# Designing an antibody Fv against a DNA ligase BRCT domain

The target is the BRCT domain of DNA ligase from Ureaplasma parvum serovar 3.

Target (residues unprefixed): NIIDEYKNKTFVITGSFSISRDEIKTILEKYYHAKVKNSVSKKTDYVLVGTEAGTKLEKAKLLGVKIIENEFWKKDNNF

Starting Fv (chains H: and L:, each numbered sequentially): VH: QVQLQESGPGLVKPSQTLSLTCSFSGFSINTPGSKSGWIRQPSGKGLEWLAHITGDGDTYYNPSLKSRLTISKDTSKNQVSLKITSVTAADTAVYFCAHSTASGVGFTYWGQGTLVTVSS VL: DIQMTQSTSSLSASVGDRVTITCRASQSIINPLNWYQQKPGKAVKLLIYYEEFLQSGVPSRFSGSGSGTDYTLTISSLQQEDFATYFCQQIYSNPVTFGQGTKLEIK

Here is the predicted structure of the unmutated complex.
Amino acid sequence: NIIDEYKNKTFVITGSFSISRDEIKTILEKYYHAKVKNSVSKKTDYVLVGTEAGTKLEKAKLLGVKIIENEFWKKDNNF
Amino acid sequence: QVQLQESGPGLVKPSQTLSLTCSFSGFSINTPGSKSGWIRQPSGKGLEWLAHITGDGDTYYNPSLKSRLTISKDTSKNQVSLKITSVTAADTAVYFCAHSTASGVGFTYWGQGTLVTVSS
Amino acid sequence: DIQMTQSTSSLSASVGDRVTITCRASQSIINPLNWYQQKPGKAVKLLIYYEEFLQSGVPSRFSGSGSGTDYTLTISSLQQEDFATYFCQQIYSNPVTFGQGTKLEIK
């Protein structure tokens, strides 16, 4: 269950997505019960990477933080 | 100014192919992440999604009708077309074209709709 | 397929009323769930996307909420221009499906 997978996990958002960063934060916190932080650290579980990602992506790679490159909250309708 | 305008035959006989075209202005149908598609509404009834085509050209169809539907786009004219083969009276409806500006947002812009009647 | 059910087909209300329109999914969805307004002779208008986000240009009296199977559209103080038919839409899973609509009529 993808909701259980992300529950209580810490995310950092970088780059551009189909909706705003604040909207993504709302989705993650309210519907997935995750935590969203502004800075990547070794305690970060995932970095969510959009287009034109900045230095946070490089820091995630350096720290070995898992990277997610897709808008996983959209199930398989390619909409 | 964004504008979508449907063009269709008005009246079609049973067993014929219904052809619809939507002309788009104010934005490109090829924009990555966008979708252009068709929704219909029989008189006094709800909305039924038919098909959409992405900016990259991928096509998606309502499974209940997919053998009868073809969606395509003409990038040079900024147009999207829908064909429905073997029409019956059940295909009588107002047909809307619509455009989604980004993934997951829904249909941001809609045309005014064009009535198509299937009658002998 | 996920069916969207709007159990109320017609709702009467007066200007100034708080109005709630409901939509139920046949199975649990997360997002996106959207709301639309349809008036005769006018293009359909997107009101709400991803359950609760207000589309640009839509008055703040409109709000959306819900999760799982139960979703609502609320108009906090009904205005004359709000008399219309309202549809929910799920795009969580193919095929894309709409609710049957709720017509909001002047009392």

All structures here, and all verdicts on binding, are computed rather than measured.

## Around target K30, F79, E23 and K74

The first design is H:A102S + L:E52L. H:A102 rests against S18, and L:E52 forms a salt bridge with K30. The variant is predicted to be a weaker binder than the start, which remains the running best. No reliable pose emerges, but leucine cannot pair with lysine's charge, a plausible cost.

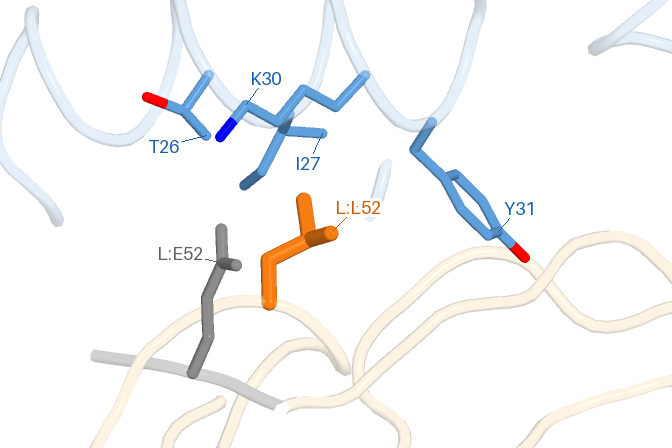
L:E52L near target K30 and Y31, with the old side chain gray, the new one orange and target residues blue. The close-ups each come from a single predicted structure, whose polar contacts are dashed; the discussion ignores those that don't recur across predictions.

H:K35N + H:V105S changes a lysine lying against F79 and a valine grazing S18 and I19. Predicted affinity sinks below the running best. With the pose uncertain, the cause stays open.

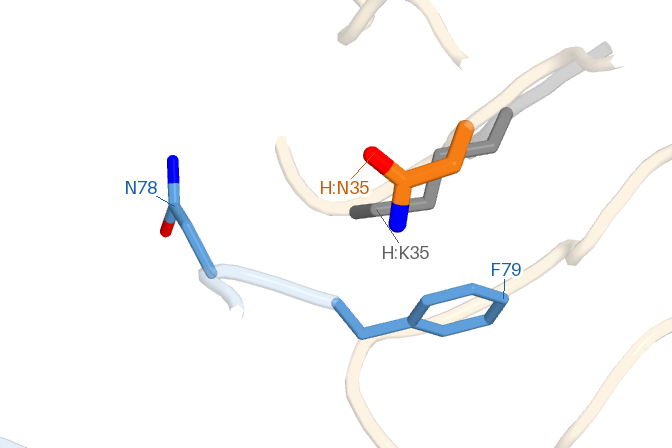
H:K35N beside target N78 and F79.

Next comes L:Y49R + L:E51I + L:F53Y. L:Y49 hydrogen-bonds to E23, L:E51 skims Y31, and L:F53 covers E23, T26 and I27. These replacements greatly weaken computed affinity and yield no trustworthy pose. Disturbing the aromatic pair on this helix may be responsible.

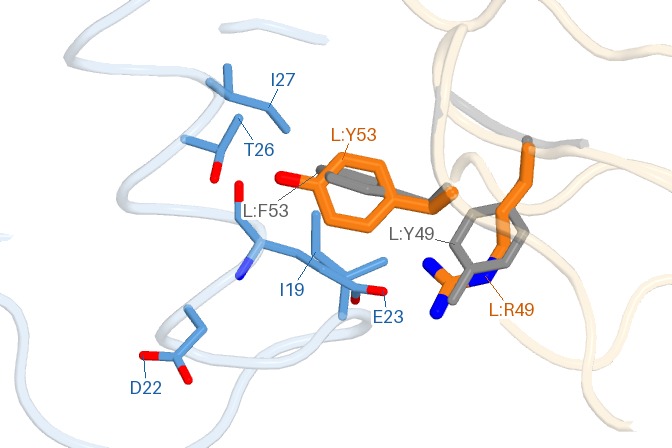
L:F53Y and L:Y49R, overlaid on the earlier pose, near target E23, T26 and I27.

H:S103T + H:G104M + L:Y92R alters a serine hydrogen-bonded to S18 and K74, a glycine brushing K74 and F79, and a tyrosine against K75. The modelled hold loosens sharply. Placement is uncertain, though added bulk and a positive charge near lysines could both hurt.

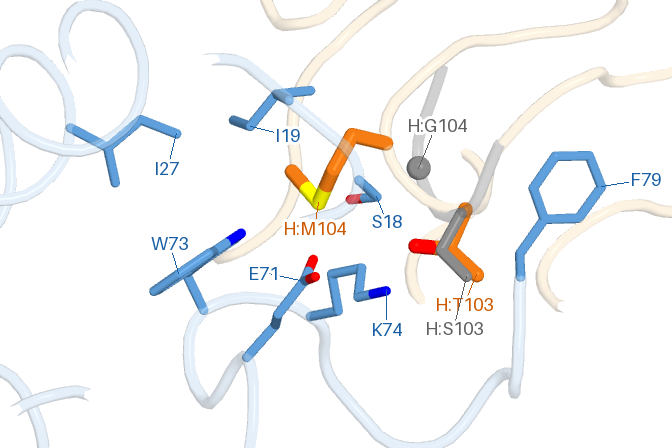
H:S103T and H:G104M, overlaid on the earlier pose, near target S18, K74 and F79.

## The aromatic patch at Y31 and W73, and the nearby tail

In H:F107P + L:N31F + L:E51V, the outgoing phenylalanine contacts F79, the asparagine just reaches I27, Y31 and W73, and the glutamate skims Y31. Given these replacements, the binder is expected to bind far better, and it becomes the running best.

L:F31 nestles among I27, Y31, Y32 and W73, while L:V51 meets Y31. H:P107 still contacts F79, joined by H:I39 and H:W49. Burying hydrophobic surface plausibly outweighs lost hydrogen bonds to K74 and W73, though no single replacement can take the credit.

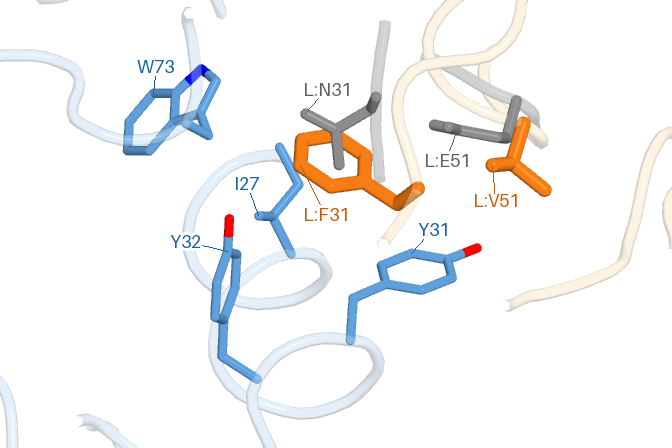
L:N31F and L:E51V beside target I27, Y31, Y32 and W73.

H:S100R + L:P32L changes a serine grazing F79 and a proline with no lasting contact. This variant is a stronger predicted binder and takes over as the running best. H:R100 lies along F79 and hydrogen-bonds to the N78 backbone, L:L32 reaches W73, and L:Y50 regains its hydrogen bond to W73. Together, these gains seem to offset placing arginine near positively charged K74.

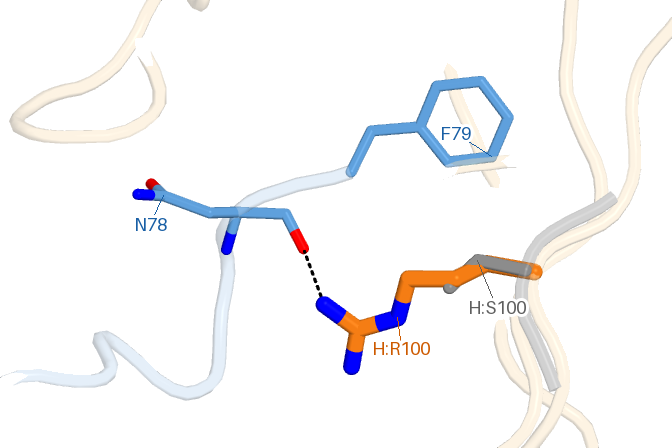
H:S100R beside target N78 and F79.

L:F31L + L:I91N replaces the ring in the aromatic patch and an isoleucine whose backbone bonds to N78. Affinity is predicted to fall below the running best. L:N91 adds hydrogen bonds to the target's C-terminal tail, but L:L31 misses Y32 and L:L32 leaves W73. The polar gains may not repay the lost packing.

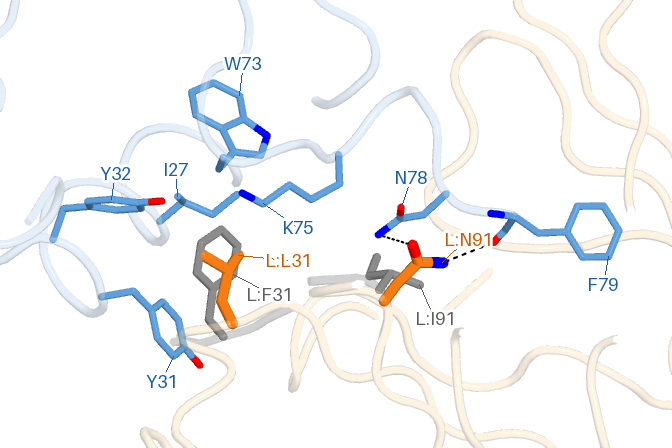
L:F31L and L:I91N with target Y32, W73, N78 and F79.

In H:K35G + L:L32Q, the old lysine bonds to the D76 and N78 backbone and touches F79, while the leucine contacts W73. The pair leaves computed affinity about as is, and is not carried forward. H:G35 hardly reaches F79, but L:Q32 bonds to the backbone of W73 and L:Q89 to that of F79, perhaps compensating.

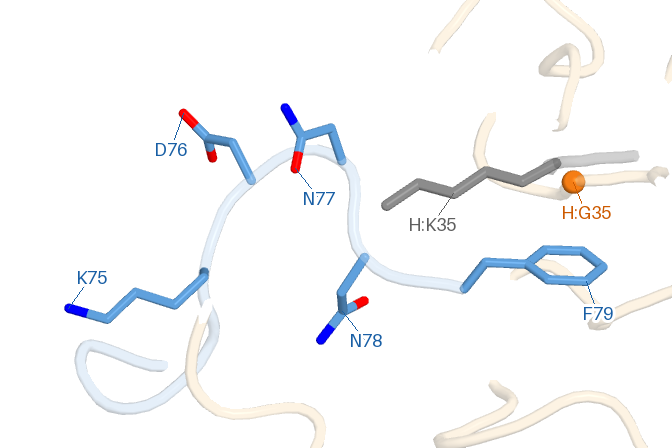
H:K35G beside target D76, N78 and F79.

H:Y60L + L:F31I swaps a tyrosine against N77 and, again, the ring in the aromatic patch. The predicted hold is essentially unchanged, so the running best stays. H:L60 only grazes N77. L:I31 misses Y32, but L:I30 picks it up, which may explain why a smaller hydrophobic residue suffices here.

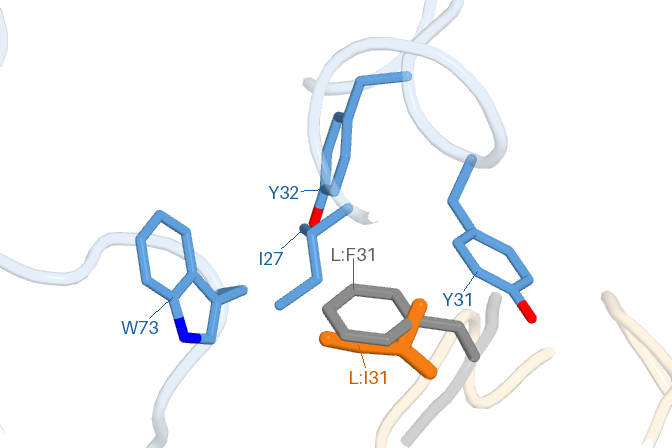
L:F31I among target I27, Y31, Y32 and W73.

L:F31M + L:Y50F changes that same ring and a tyrosine that touches I19, I27 and W73, hydrogen-bonding to the last. The binder is expected to bind far worse. L:M31 misses Y32, and L:F50 loses both I19 and the hydrogen bond. The hydroxyl may matter, although an earlier design improved while losing that bond.

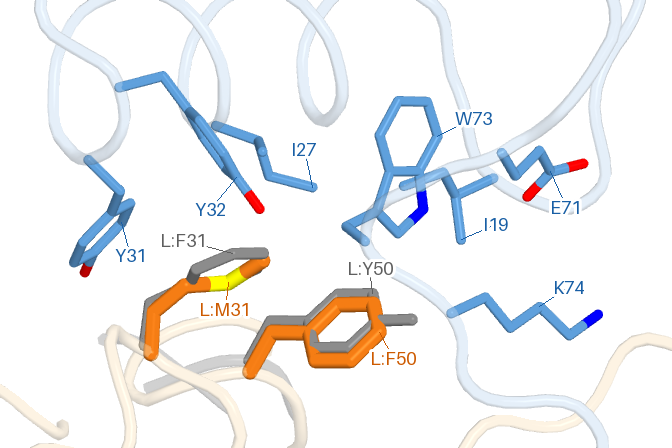
L:Y50F and L:F31M near target I19, I27, Y32 and W73.

## The target's tail, K75 to F79

H:K35S + L:V51F + L:I91N alters two residues hydrogen-bonded to the tail, plus the valine against Y31. The variant is modelled as a much weaker binder, with no dependable pose. Since glycine was tolerated in place of H:K35, crowding by L:F51 or the recurring L:I91N seems a likelier cause.

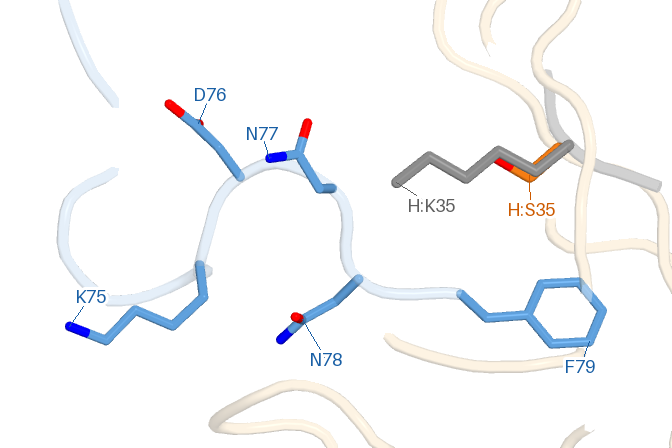
H:K35S beside target D76, N78 and F79.

H:K35Y + L:Y92E replaces the tail-binding lysine and a tyrosine now only brushing K75 and N78. Predicted affinity stays level with the running best, which is retained. H:Y35 lies along N77 to F79 and bonds to the N77 backbone, while L:E92 forms a salt bridge with K75. This looks like an even trade of contacts.

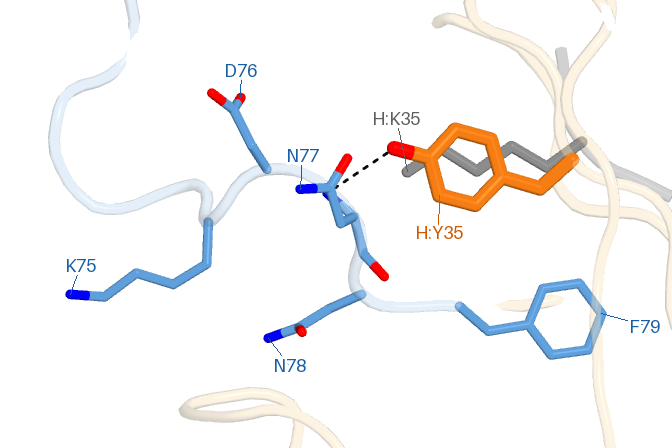
H:K35Y beside target N77, N78 and F79.

In H:D58N + L:S93D, the original aspartate has no stable target partner and the serine skims N78. The replacements leave computed affinity much as it was and are not kept. H:N58 remains unengaged, and L:D93 pairs with K75. That salt bridge may only just repay the cost of shedding water.

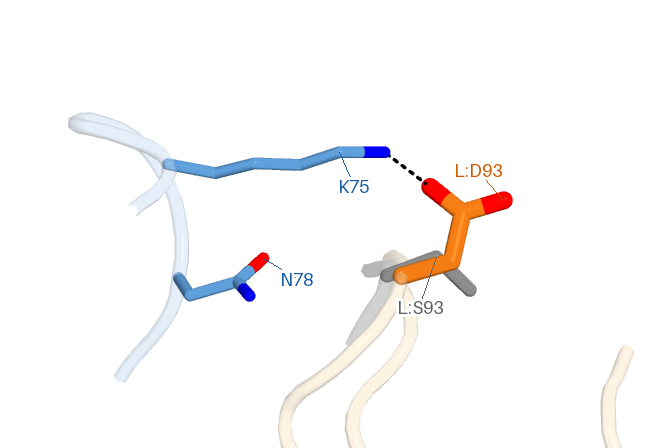
L:S93D beside target K75 and N78.

H:G37W + L:I91R changes a glycine at the edge of F79 and the isoleucine bonded to N78. The modelled hold loosens. H:W37 contacts F79, but H:I39 no longer does. L:R91 loses the backbone bond and sits near K74, where repulsion is a plausible penalty.

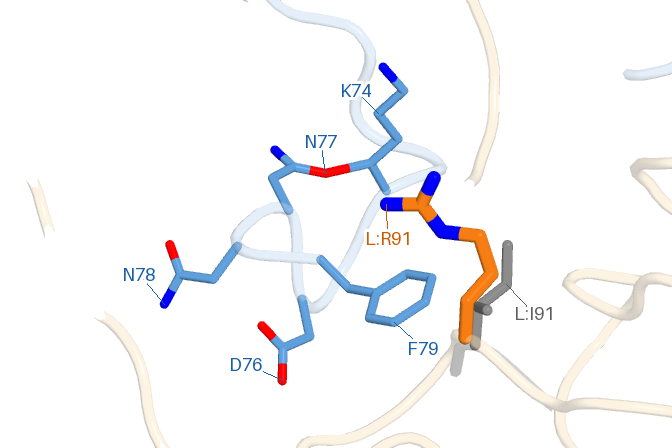
L:I91R near target K74, N78 and F79.

## The helix from E23 to Y32, and neighbouring contacts

L:F31S + L:Y92F + L:S93K replaces the ring in the aromatic patch and two residues lightly touching the tail. The binder is predicted to bind far worse, and its position is unresolved. Serine probably leaves the patch uncovered, while the new lysine could repel K75.

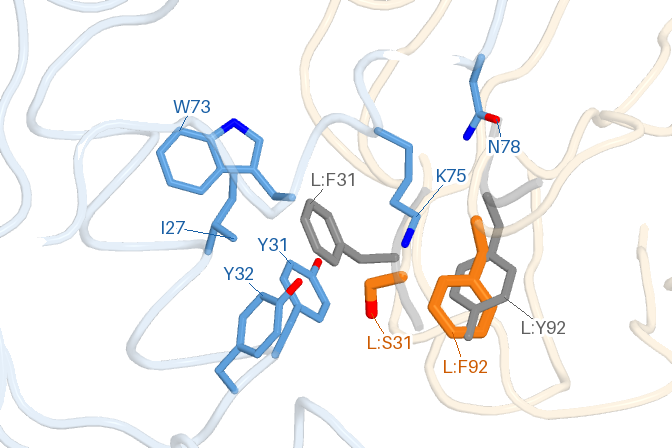
L:F31S and L:Y92F with target Y31, Y32, W73 and K75.

H:Y60N + L:Y49N + L:E52M removes the tyrosines on N77 and E23, and the glutamate that pairs with K30 and hydrogen-bonds to Y31. This variant is a far weaker predicted binder. No convincing pose results, but losing polar partners along the helix is a reasonable explanation.

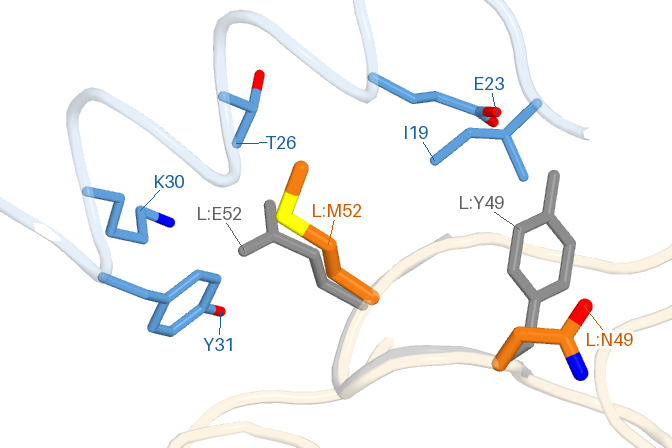
L:E52M and L:Y49N, overlaid on the earlier pose, near target E23, K30 and Y31.

In H:H52N + L:Y50E + L:V51S, the outgoing histidine contacts N77 and F79, the tyrosine I19, I27 and W73, and the valine Y31. Computed affinity sinks far below the running best. H:N52 still engages the tail, but L:E50 and L:S51 scarcely reach the target. Shorter, more polar side chains appear ill-suited to this hydrophobic surface.

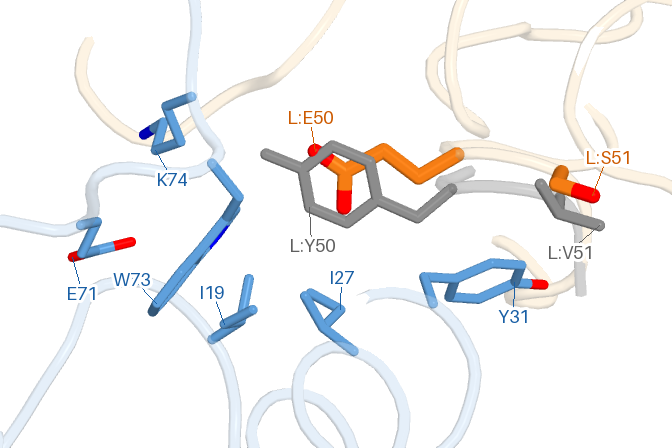
L:Y50E and L:V51S near target I27, Y31 and W73.

H:P107L + L:E52L changes the proline against F79 and the glutamate bonded to K30 and Y31. The pair greatly weakens predicted affinity. H:L107 still touches F79, though H:R100 no longer does, and L:L52 merely leans on Y31. Every design lacking L:E52 fares worse, suggesting that its salt bridge matters, although it is never replaced alone.

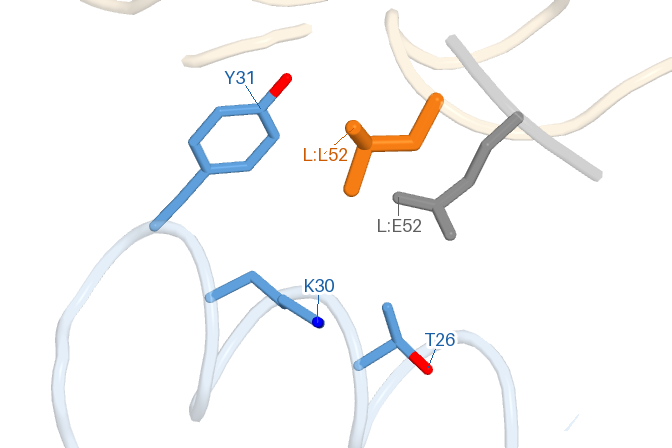
L:E52L beside target T26, K30 and Y31.

## The whole interface

The overall best design carries H:S100R + H:F107P + L:N31F + L:P32L + L:E51V and is predicted to bind far better than the start, with a confidently modelled interface.

Final Fv: VH: QVQLQESGPGLVKPSQTLSLTCSFSGFSINTPGSKSGWIRQPSGKGLEWLAHITGDGDTYYNPSLKSRLTISKDTSKNQVSLKITSVTAADTAVYFCAHRTASGVGPTYWGQGTLVTVSS VL: DIQMTQSTSSLSASVGDRVTITCRASQSIIFLLNWYQQKPGKAVKLLIYYVEFLQSGVPSRFSGSGSGTDYTLTISSLQQEDFATYFCQQIYSNPVTFGQGTKLEIK

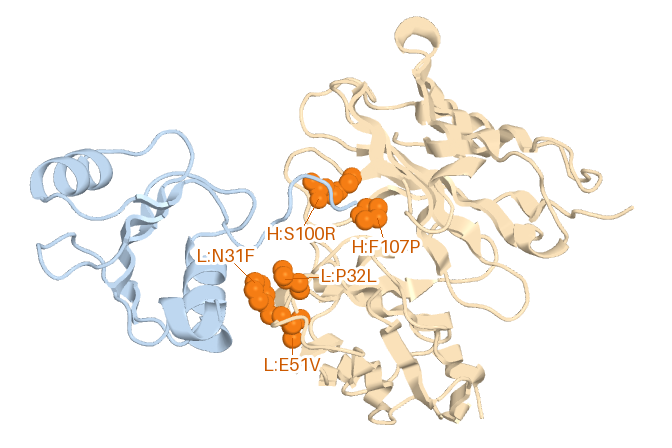
The final complex, target pale blue and binder pale orange, with side chains that differ from the start as orange spheres.

The predictions favor hydrophobic cover over target I27, Y31, Y32 and W73: phenylalanine (or perhaps isoleucine) at L:31, tyrosine at L:50 and a compact valine at L:51. L:32 can reach W73 with leucine or glutamine. Along the helix, they favor keeping L:Y49 on E23, aromatic L:F53 beside it and acidic L:E52 opposite K30.

At the tail, the favored arrangement surrounds F79 with H:I39, H:W49, H:R100 and H:P107, and offers hydrogen bonds to the target's backbone. H:35 can vary when other contacts compensate, and extra salt bridges to K75 bring no evident gain.

Because replacements always come in groups, these preferences are inferences. With that caution, the predictions argue against small polar residues on the aromatic patch, bulk at L:51, losing L:E52 or L:I91, and positive charges at L:91 to L:93, near target K74 and K75.